Researcher: The target is a DUF7352 domain-containing protein from Candidatus Pacearchaeota archaeon: MTTIWKFPVNISDTLTIMMPKGARILTVDTQREQPCLWAVIDEDAPLVLREFVVRGTGHDLADIDDLAYVGTFQTQQGHLIWHLFERRIITLHDVDSGGSDDGDVKVGLTA

The starting nanobody is: QVQLQESGGGLVQAGGSLRLSCAASGRTEFLNYMGWFRQAPGKEREFVATINLLDGSTYYTDSVKGRFTISRDNAKNTVYLQMNSLKPDDTAVYYCAASPALLDDVSRPRDYKYWGQGTQVTVSS

Predicted structure:
Amino acid sequence: MTTIWKFPVNISDTLTIMMPKGARILTVDTQREQPCLWAVIDEDAPLVLREFVVRGTGHDLADIDDLAYVGTFQTQQGHLIWHLFERRIITLHDVDSGGSDDGDVKVGLTA
Amino acid sequence: QVQLQESGGGLVQAGGSLRLSCAASGRTEFLNYMGWFRQAPGKEREFVATINLLDGSTYYTDSVKGRFTISRDNAKNTVYLQMNSLKPDDTAVYYCAASPALLDDVSRPRDYKYWGQGTQVTVSS
Repeated sequence: MTTIWKFPVNISDTLTIMMPKGARILTVDTQREQPCLWAVIDEDAPLVLREFVVRGTGHDLADIDDLAYVGTFQTQQGHLIWHLFERRIITLHDVDSGGSDDGDVKVGLTA
Repeated sequence: QVQLQESGGGLVQAGGSLRLSCAASGRTEFLNYMGWFRQAPGKEREFVATINLLDGSTYYTDSVKGRFTISRDNAKNTVYLQMNSLKPDDTAVYYCAASPALLDDVSRPRDYKYWGQGTQVTVSS
């Protein structure tokens, strides 16, 4: 079944969140001083790890090309402003076709 | 992947006590709630108690407040339900349940991803 779940977001340079596979992130916001991420999920999907970073306004973003923006949230009653990004996965091109596509795509490799 | 195993069920006289245990194994570090539901014959599965693994807050259905206590041993990834002053109406299969989500309504079975196989508690009058 498809529904919306909420996950805690810890303010850290990097964090991982275990989410149902294929989860579609809706937003990040703060609920009573707890930063949370809401996502559309499939209750039957297996859980996978997804990698995020949190950056404050004015913090270094040298790695921005590896990040996809999720949202901005506030803590300490608006005195601290944070930005949540998800780390992009580099997808290897399909070598069976012999093609060489240079677009940014998610990595689809399984272990 | 998380697996839950209950233990501690049995037969007890009214007014007696039992302690249920639920051992979690696998990727337990990502769980946010662990708790207990129960199902009596011919009834829907109902919420009993749960604990927020982040802050330790506990939640109980009204009919068990003051009689049941939920607790956690973080070192063993085990959750306990101490059941005191048991009544015949407490007779049910008790299920351990766990969720990787933060819950606003802790009482909905659908929001718990992982379930144990259940343990029978029978309270005789």

What is the site like?

Modeller: The target's strands present hydrophobic Trp5, Phe7, Pro8, Met18, Leu47 and Leu49 alongside Lys6 and Thr16, and a loop carries acidic Glu43 and Asp44. Every binding verdict comes from a predicted interface, so structures and outcomes are computed, not measured. Numbering is sequential along each chain, with no antibody scheme.

Researcher: The start has no reliable placement on the target. Do L54F in CDR2, with A101Y and K113L in CDR3, improve recognition?

Modeller: No, predicted recognition worsens. This mutant cannot be placed reliably either, so no contacts explain why.

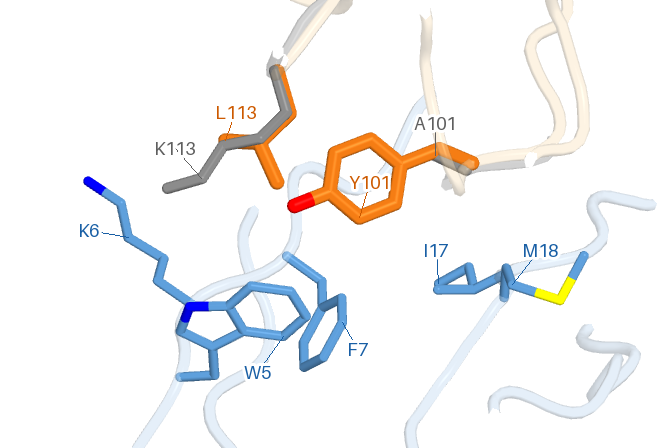
A101Y and K113L near target Trp5, Phe7 and Met18, the old binder overlaid on the new pose, with old side chains gray, new ones orange and target residues blue. In every panel, a dashed line is a polar contact in that particular model; only those that persist from model to model count as bonds in the text.

Researcher: How does P100V, in CDR3, bind compared with that unplaced start?

Modeller: Far more tightly, by prediction, and it becomes the running best. Val100 rests against target Met18 and Leu47. It probably suits that hydrophobic patch, and removing proline may also free the loop's backbone.

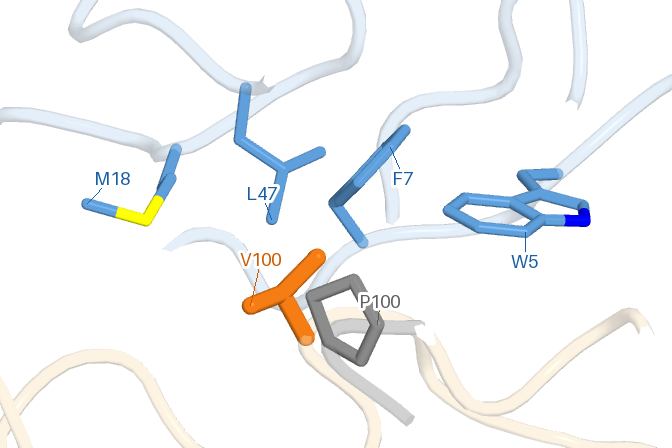
P100V with target Trp5, Phe7, Met18 and Leu47.

Researcher: Phe30 in CDR1 touches target Thr16, Met18 and Leu49, while Arg110 in CDR3 forms a salt bridge with target Glu43. How does F30I with R110I look?

Modeller: Very poor; predicted binding deteriorates sharply. The placement becomes uncertain, perhaps through losing the ring, the charge or both.

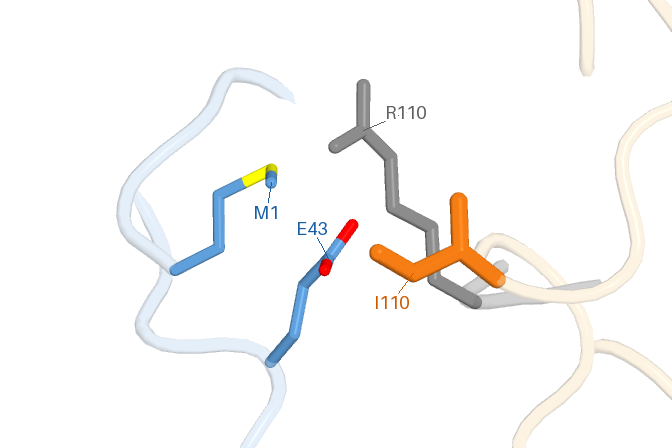
R110I with target Met1 and Glu43.

Researcher: Ala101 sits against target Trp5. Before I order A101Y, does it hurt binding?

Modeller: Yes, predicted binding suffers badly. No dependable pose remains, suggesting that tyrosine is too bulky here.

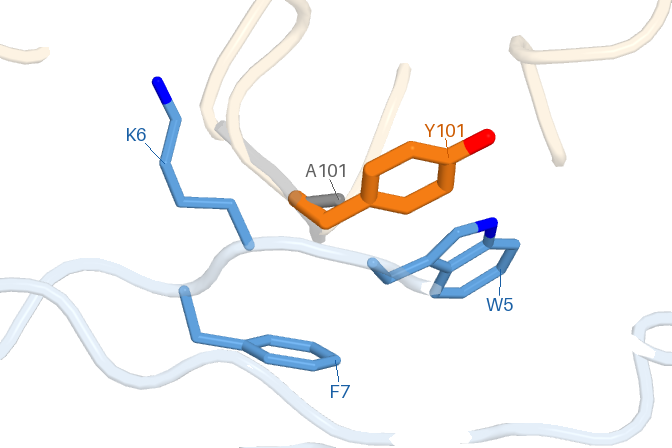
A101Y with target Trp5, Lys6 and Phe7.

Researcher: Leu102 in CDR3 makes a backbone-to-backbone hydrogen bond with target Lys6 and touches Lys6, Phe7, Pro8 and Gln34. Does L102F hold the target more firmly?

Modeller: No, less firmly in the model. Phenylalanine keeps those contacts and adds target Cys36, so the contacts alone don't explain the loss.

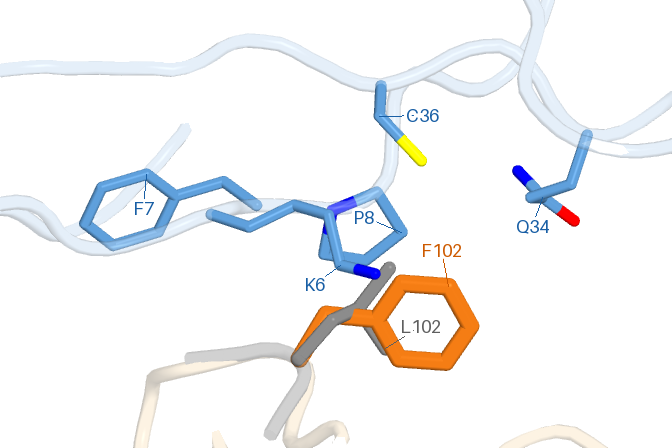
L102F with target Lys6, Phe7, Pro8, Gln34 and Cys36.

Researcher: Ala101 touches target Trp5, Arg110 pairs with target Glu43, and the binder's Asp111 hydrogen-bonds to that tryptophan while lying near that glutamate. Do A101Y, R110K and D111K improve recognition?

Modeller: No, predicted recognition worsens greatly, and the pose is uncertain. A101Y did this alone, so the lysines cannot be judged.

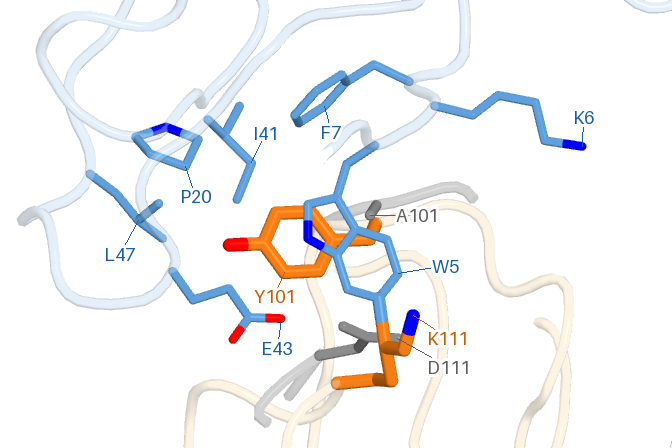
A101Y and D111K with target Trp5, Lys6, Phe7 and Glu43.

Researcher: Asn32 in CDR1 touches target Pro8. How does N32Q compare with the running best?

Modeller: It is predicted to bind more weakly. The longer amide still touches Pro8, leaving the cause unclear.

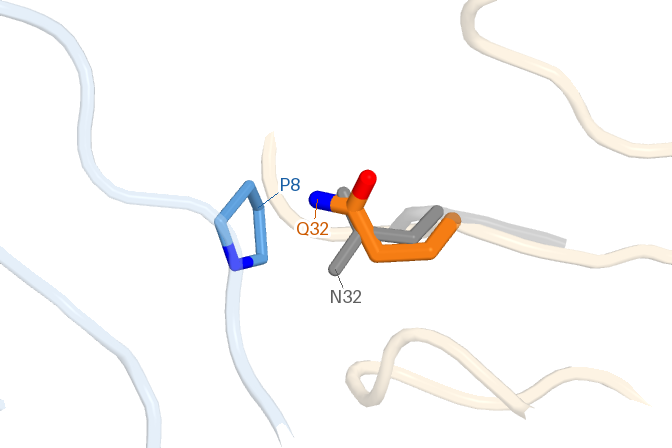
N32Q with target Pro8.

Researcher: Back to Leu102, lying along target Lys6 to Pro8 and Gln34. How does L102D look?

Modeller: Poor; modelled binding deteriorates. Aspartate keeps the backbone bond and gains a salt bridge with target Lys6, but loses Pro8 and Gln34. The charge pair apparently cannot replace leucine's packing.

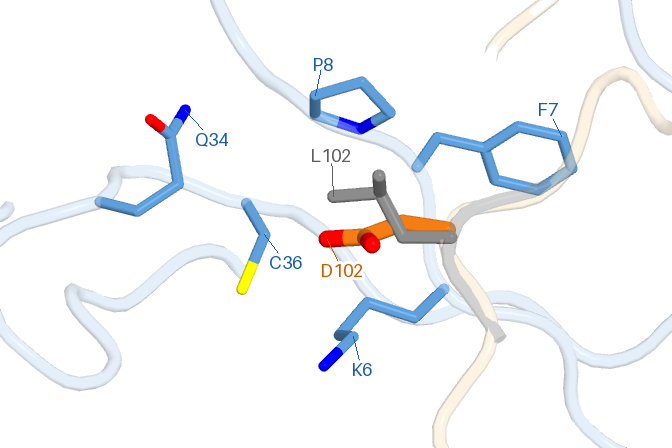
L102D with target Lys6, Phe7, Pro8 and Gln34.

Researcher: Phe30 spans target Thr16, Met18 and Leu49. Would ordering F30L cost me binding?

Modeller: Yes, binding is expected to suffer. Leucine reaches only Met18, and the binder's Asp111 loses its hydrogen bond to target Trp5. The patch seems to need a ring's breadth.

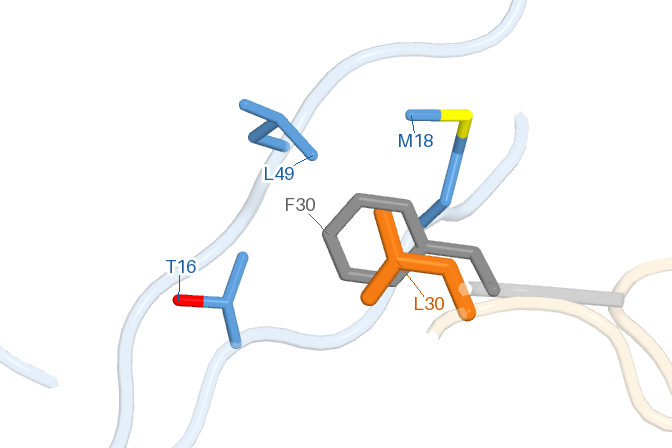
F30L with target Thr16, Met18 and Leu49.

Researcher: Lys113 touches target Trp5 and Leu47 and hydrogen-bonds to the backbone of Glu43 and Ala45. Does K113P, with F30Y over the Thr16 patch, give a firmer hold?

Modeller: Yes, firmer by prediction, and both carry forward. Tyr30 keeps the ring's contacts and adds a hydrogen bond to target Thr16. Pro113 gives up lysine's hydrogen bonds but keeps its packing, and may stiffen the loop. Either replacement could be responsible.

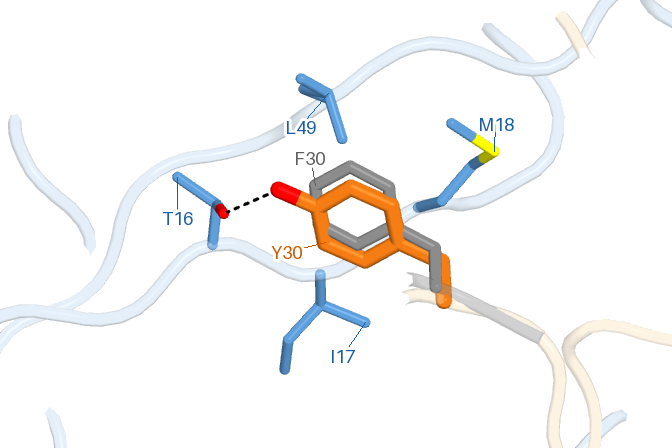
F30Y with target Thr16, Met18 and Leu49.

Researcher: Arg27 in CDR1 touches target Met18, Tyr30 covers its patch, and Tyr114 in CDR3 touches target Leu47. Do R27N, Y30D and Y114W improve recognition?

Modeller: No, predicted recognition is far worse. Asn27 and Trp114 keep their partners, and Val100 gains target Trp5, but Asp30 retains only target Met18. Trading a ring for a charge there is the likeliest cause, though it isn't isolated.

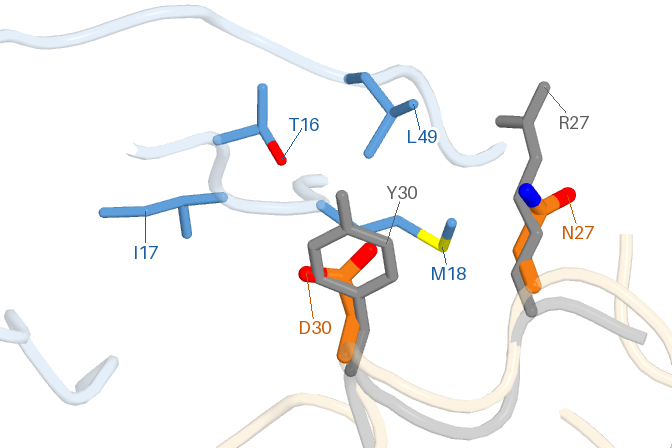
Y30D and R27N with target Thr16, Met18 and Leu49.

Researcher: Tyr33 and Met34 in CDR1 make no lasting target contact, while Asp111 bonds to target Trp5 near Glu43. How does the Y33L, M34V and D111G mutant compare?

Modeller: It is predicted to bind more tightly and becomes the running best. Gly111 only grazes those two residues. Ala101 gains target Phe7 as Leu102 loses it, Leu103 gains target Trp5, and Arg110 trades packing against target Glu43 for an added salt bridge with Asp44. Relief of charge repulsion is plausible, but the CDR1 replacements may contribute.

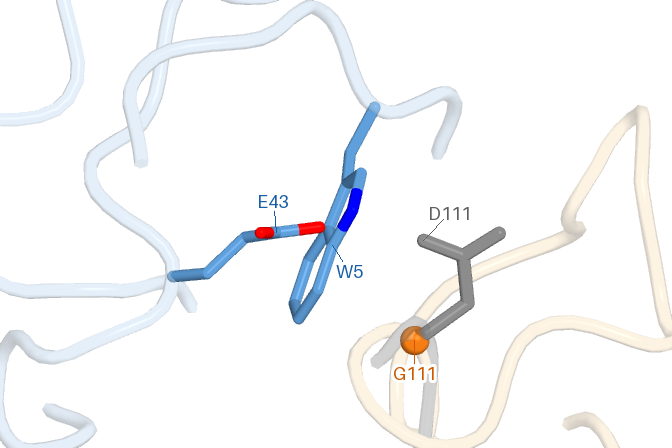
D111G with target Trp5 and Glu43.

Researcher: Leu54 touches target Pro8, and Pro113 meets target Trp5 and Leu47. How does L54R with P113L look?

Modeller: Very poor; computed binding falls steeply. The partners are unchanged, so contacts don't explain it. A charge beside nonpolar Pro8 or a looser loop might.

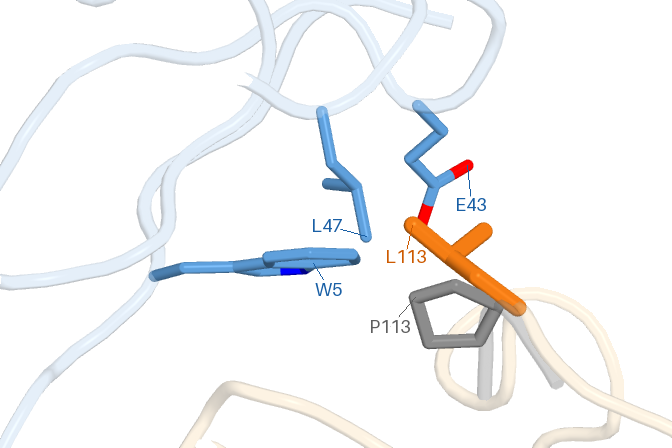
P113L with target Trp5, Glu43 and Leu47.

Researcher: Arg27 now brushes target Met18 and Leu49, Arg110 bridges target Glu43 and Asp44, and Gly111 grazes target Trp5 and Glu43. Before I order R27P, R110K and G111L together, do they hurt?

Modeller: Yes, predicted binding suffers. Pro27 has no lasting contact, Lys110 touches Glu43 but bridges only Asp44, and Leu111 leans on Trp5. Ala101, Leu102 and Pro113 lose packing against target Phe7, Lys6 and Trp5 respectively, suggesting that CDR3 shifts.

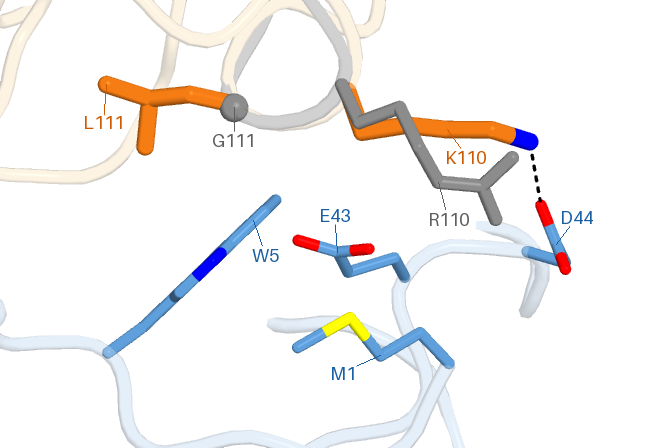
R110K and G111L with target Trp5, Glu43 and Asp44.

Researcher: At those same positions by the target's acidic loop, do R110D and G111L give a firmer hold?

Modeller: No, a far weaker one in the model. The salt bridges from position 110 vanish, and both new residues only skim the target. Aspartate is probably repelled by the acidic loop.

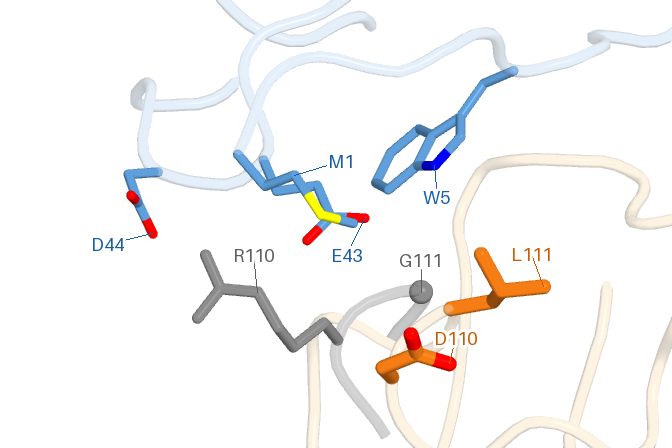
R110D and G111L with target Trp5, Glu43 and Asp44.

Researcher: Leu54 rests on target Pro8. Does L54I improve recognition?

Modeller: No; predicted recognition is about the same. Isoleucine keeps the contact, presumably being similar in size and hydrophobicity. The running best retains leucine.

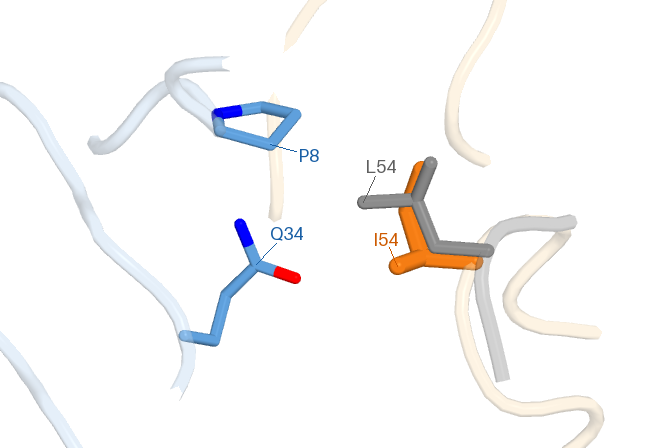
L54I with target Pro8 and Gln34.

Researcher: Gly111 grazes target Trp5 and Glu43, and Tyr114 lies against target Leu47. How does G111N with Y114N compare?

Modeller: It is predicted to bind more weakly. Asn111 hydrogen-bonds to Trp5, but Asn114 scarcely reaches Leu47, and Ala101 loses target Phe7. The lost packing seems to outweigh the new bond.

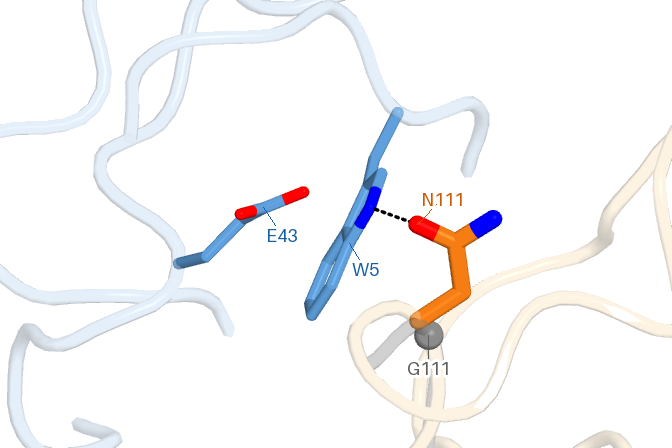
G111N with target Trp5 and Glu43.

Researcher: Tyr30 covers the target's Thr16 patch, Leu54 meets target Pro8, and Gly111 sits near target Glu43. How do Y30S, L54R and G111D look?

Modeller: Very poor; modelled binding drops greatly. Ser30 merely brushes target Met18, and Asp111 touches target Trp5 while returning a negative charge beside Glu43. Arg54 keeps its partner, Arg27 gains target Leu49, and Ala101 loses target Phe7. The missing ring and either new charge could all contribute.

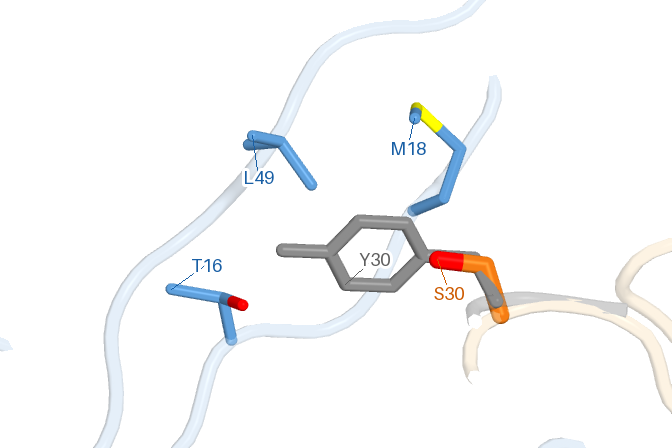
Y30S with target Thr16, Met18 and Leu49.

Researcher: Arg110 pairs with target Glu43 and Asp44. Before I order R110K alone, does it hurt binding?

Modeller: No, it is predicted to be essentially neutral, and arginine stays. Lysine bridges only Asp44, so positive charge may matter more than the exact pairing.

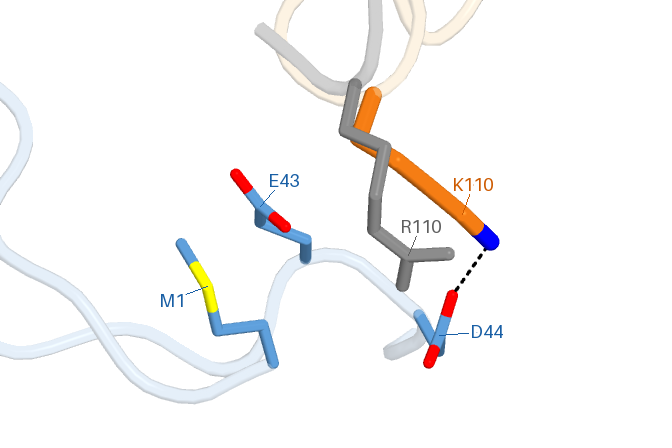
R110K with target Met1, Glu43 and Asp44.

Researcher: Which design is best overall?

Modeller: The one carrying F30Y, Y33L, M34V, P100V, D111G and K113P, with a confidently modelled interface and far better predicted binding than the start: QVQLQESGGGLVQAGGSLRLSCAASGRTEYLNLVGWFRQAPGKEREFVATINLLDGSTYYTDSVKGRFTISRDNAKNTVYLQMNSLKPDDTAVYYCAASVALLDDVSRPRGYPYWGQGTQVTVSS

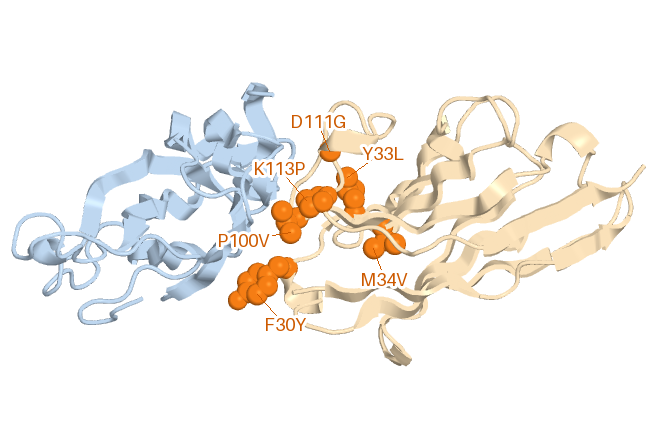
The final complex, with the target pale blue, the binder pale orange and side chains that differ from the start as orange spheres.

Researcher: What does this target want from a binder?

Modeller: The predictions favor a compact hydrophobic stretch in CDR3: Val100 against target Met18 and Leu47, small Ala101 against target Trp5 and Phe7, and Leu102 along target Lys6 and Pro8, with a backbone bond to the lysine. The binder's Leu103, Pro113 and Tyr114 complete the cover over target Trp5 and Leu47.

They also favor an aromatic ring at binder position 30, with Asn32 and either leucine or isoleucine at 54 beside target Pro8. Facing the acidic loop, they favor arginine or lysine at 110 and probably glycine at 111, though that position never changes alone. The binder's Arg108 and Asp104 pair with target Glu43 and Lys6 respectively, but their importance is untested.

The predictions argue against tyrosine's bulk at binder position 101, phenylalanine or aspartate at 102, glutamine at 32, losing the ring at 30 and, from combined replacements, negative charge at 110 or 111.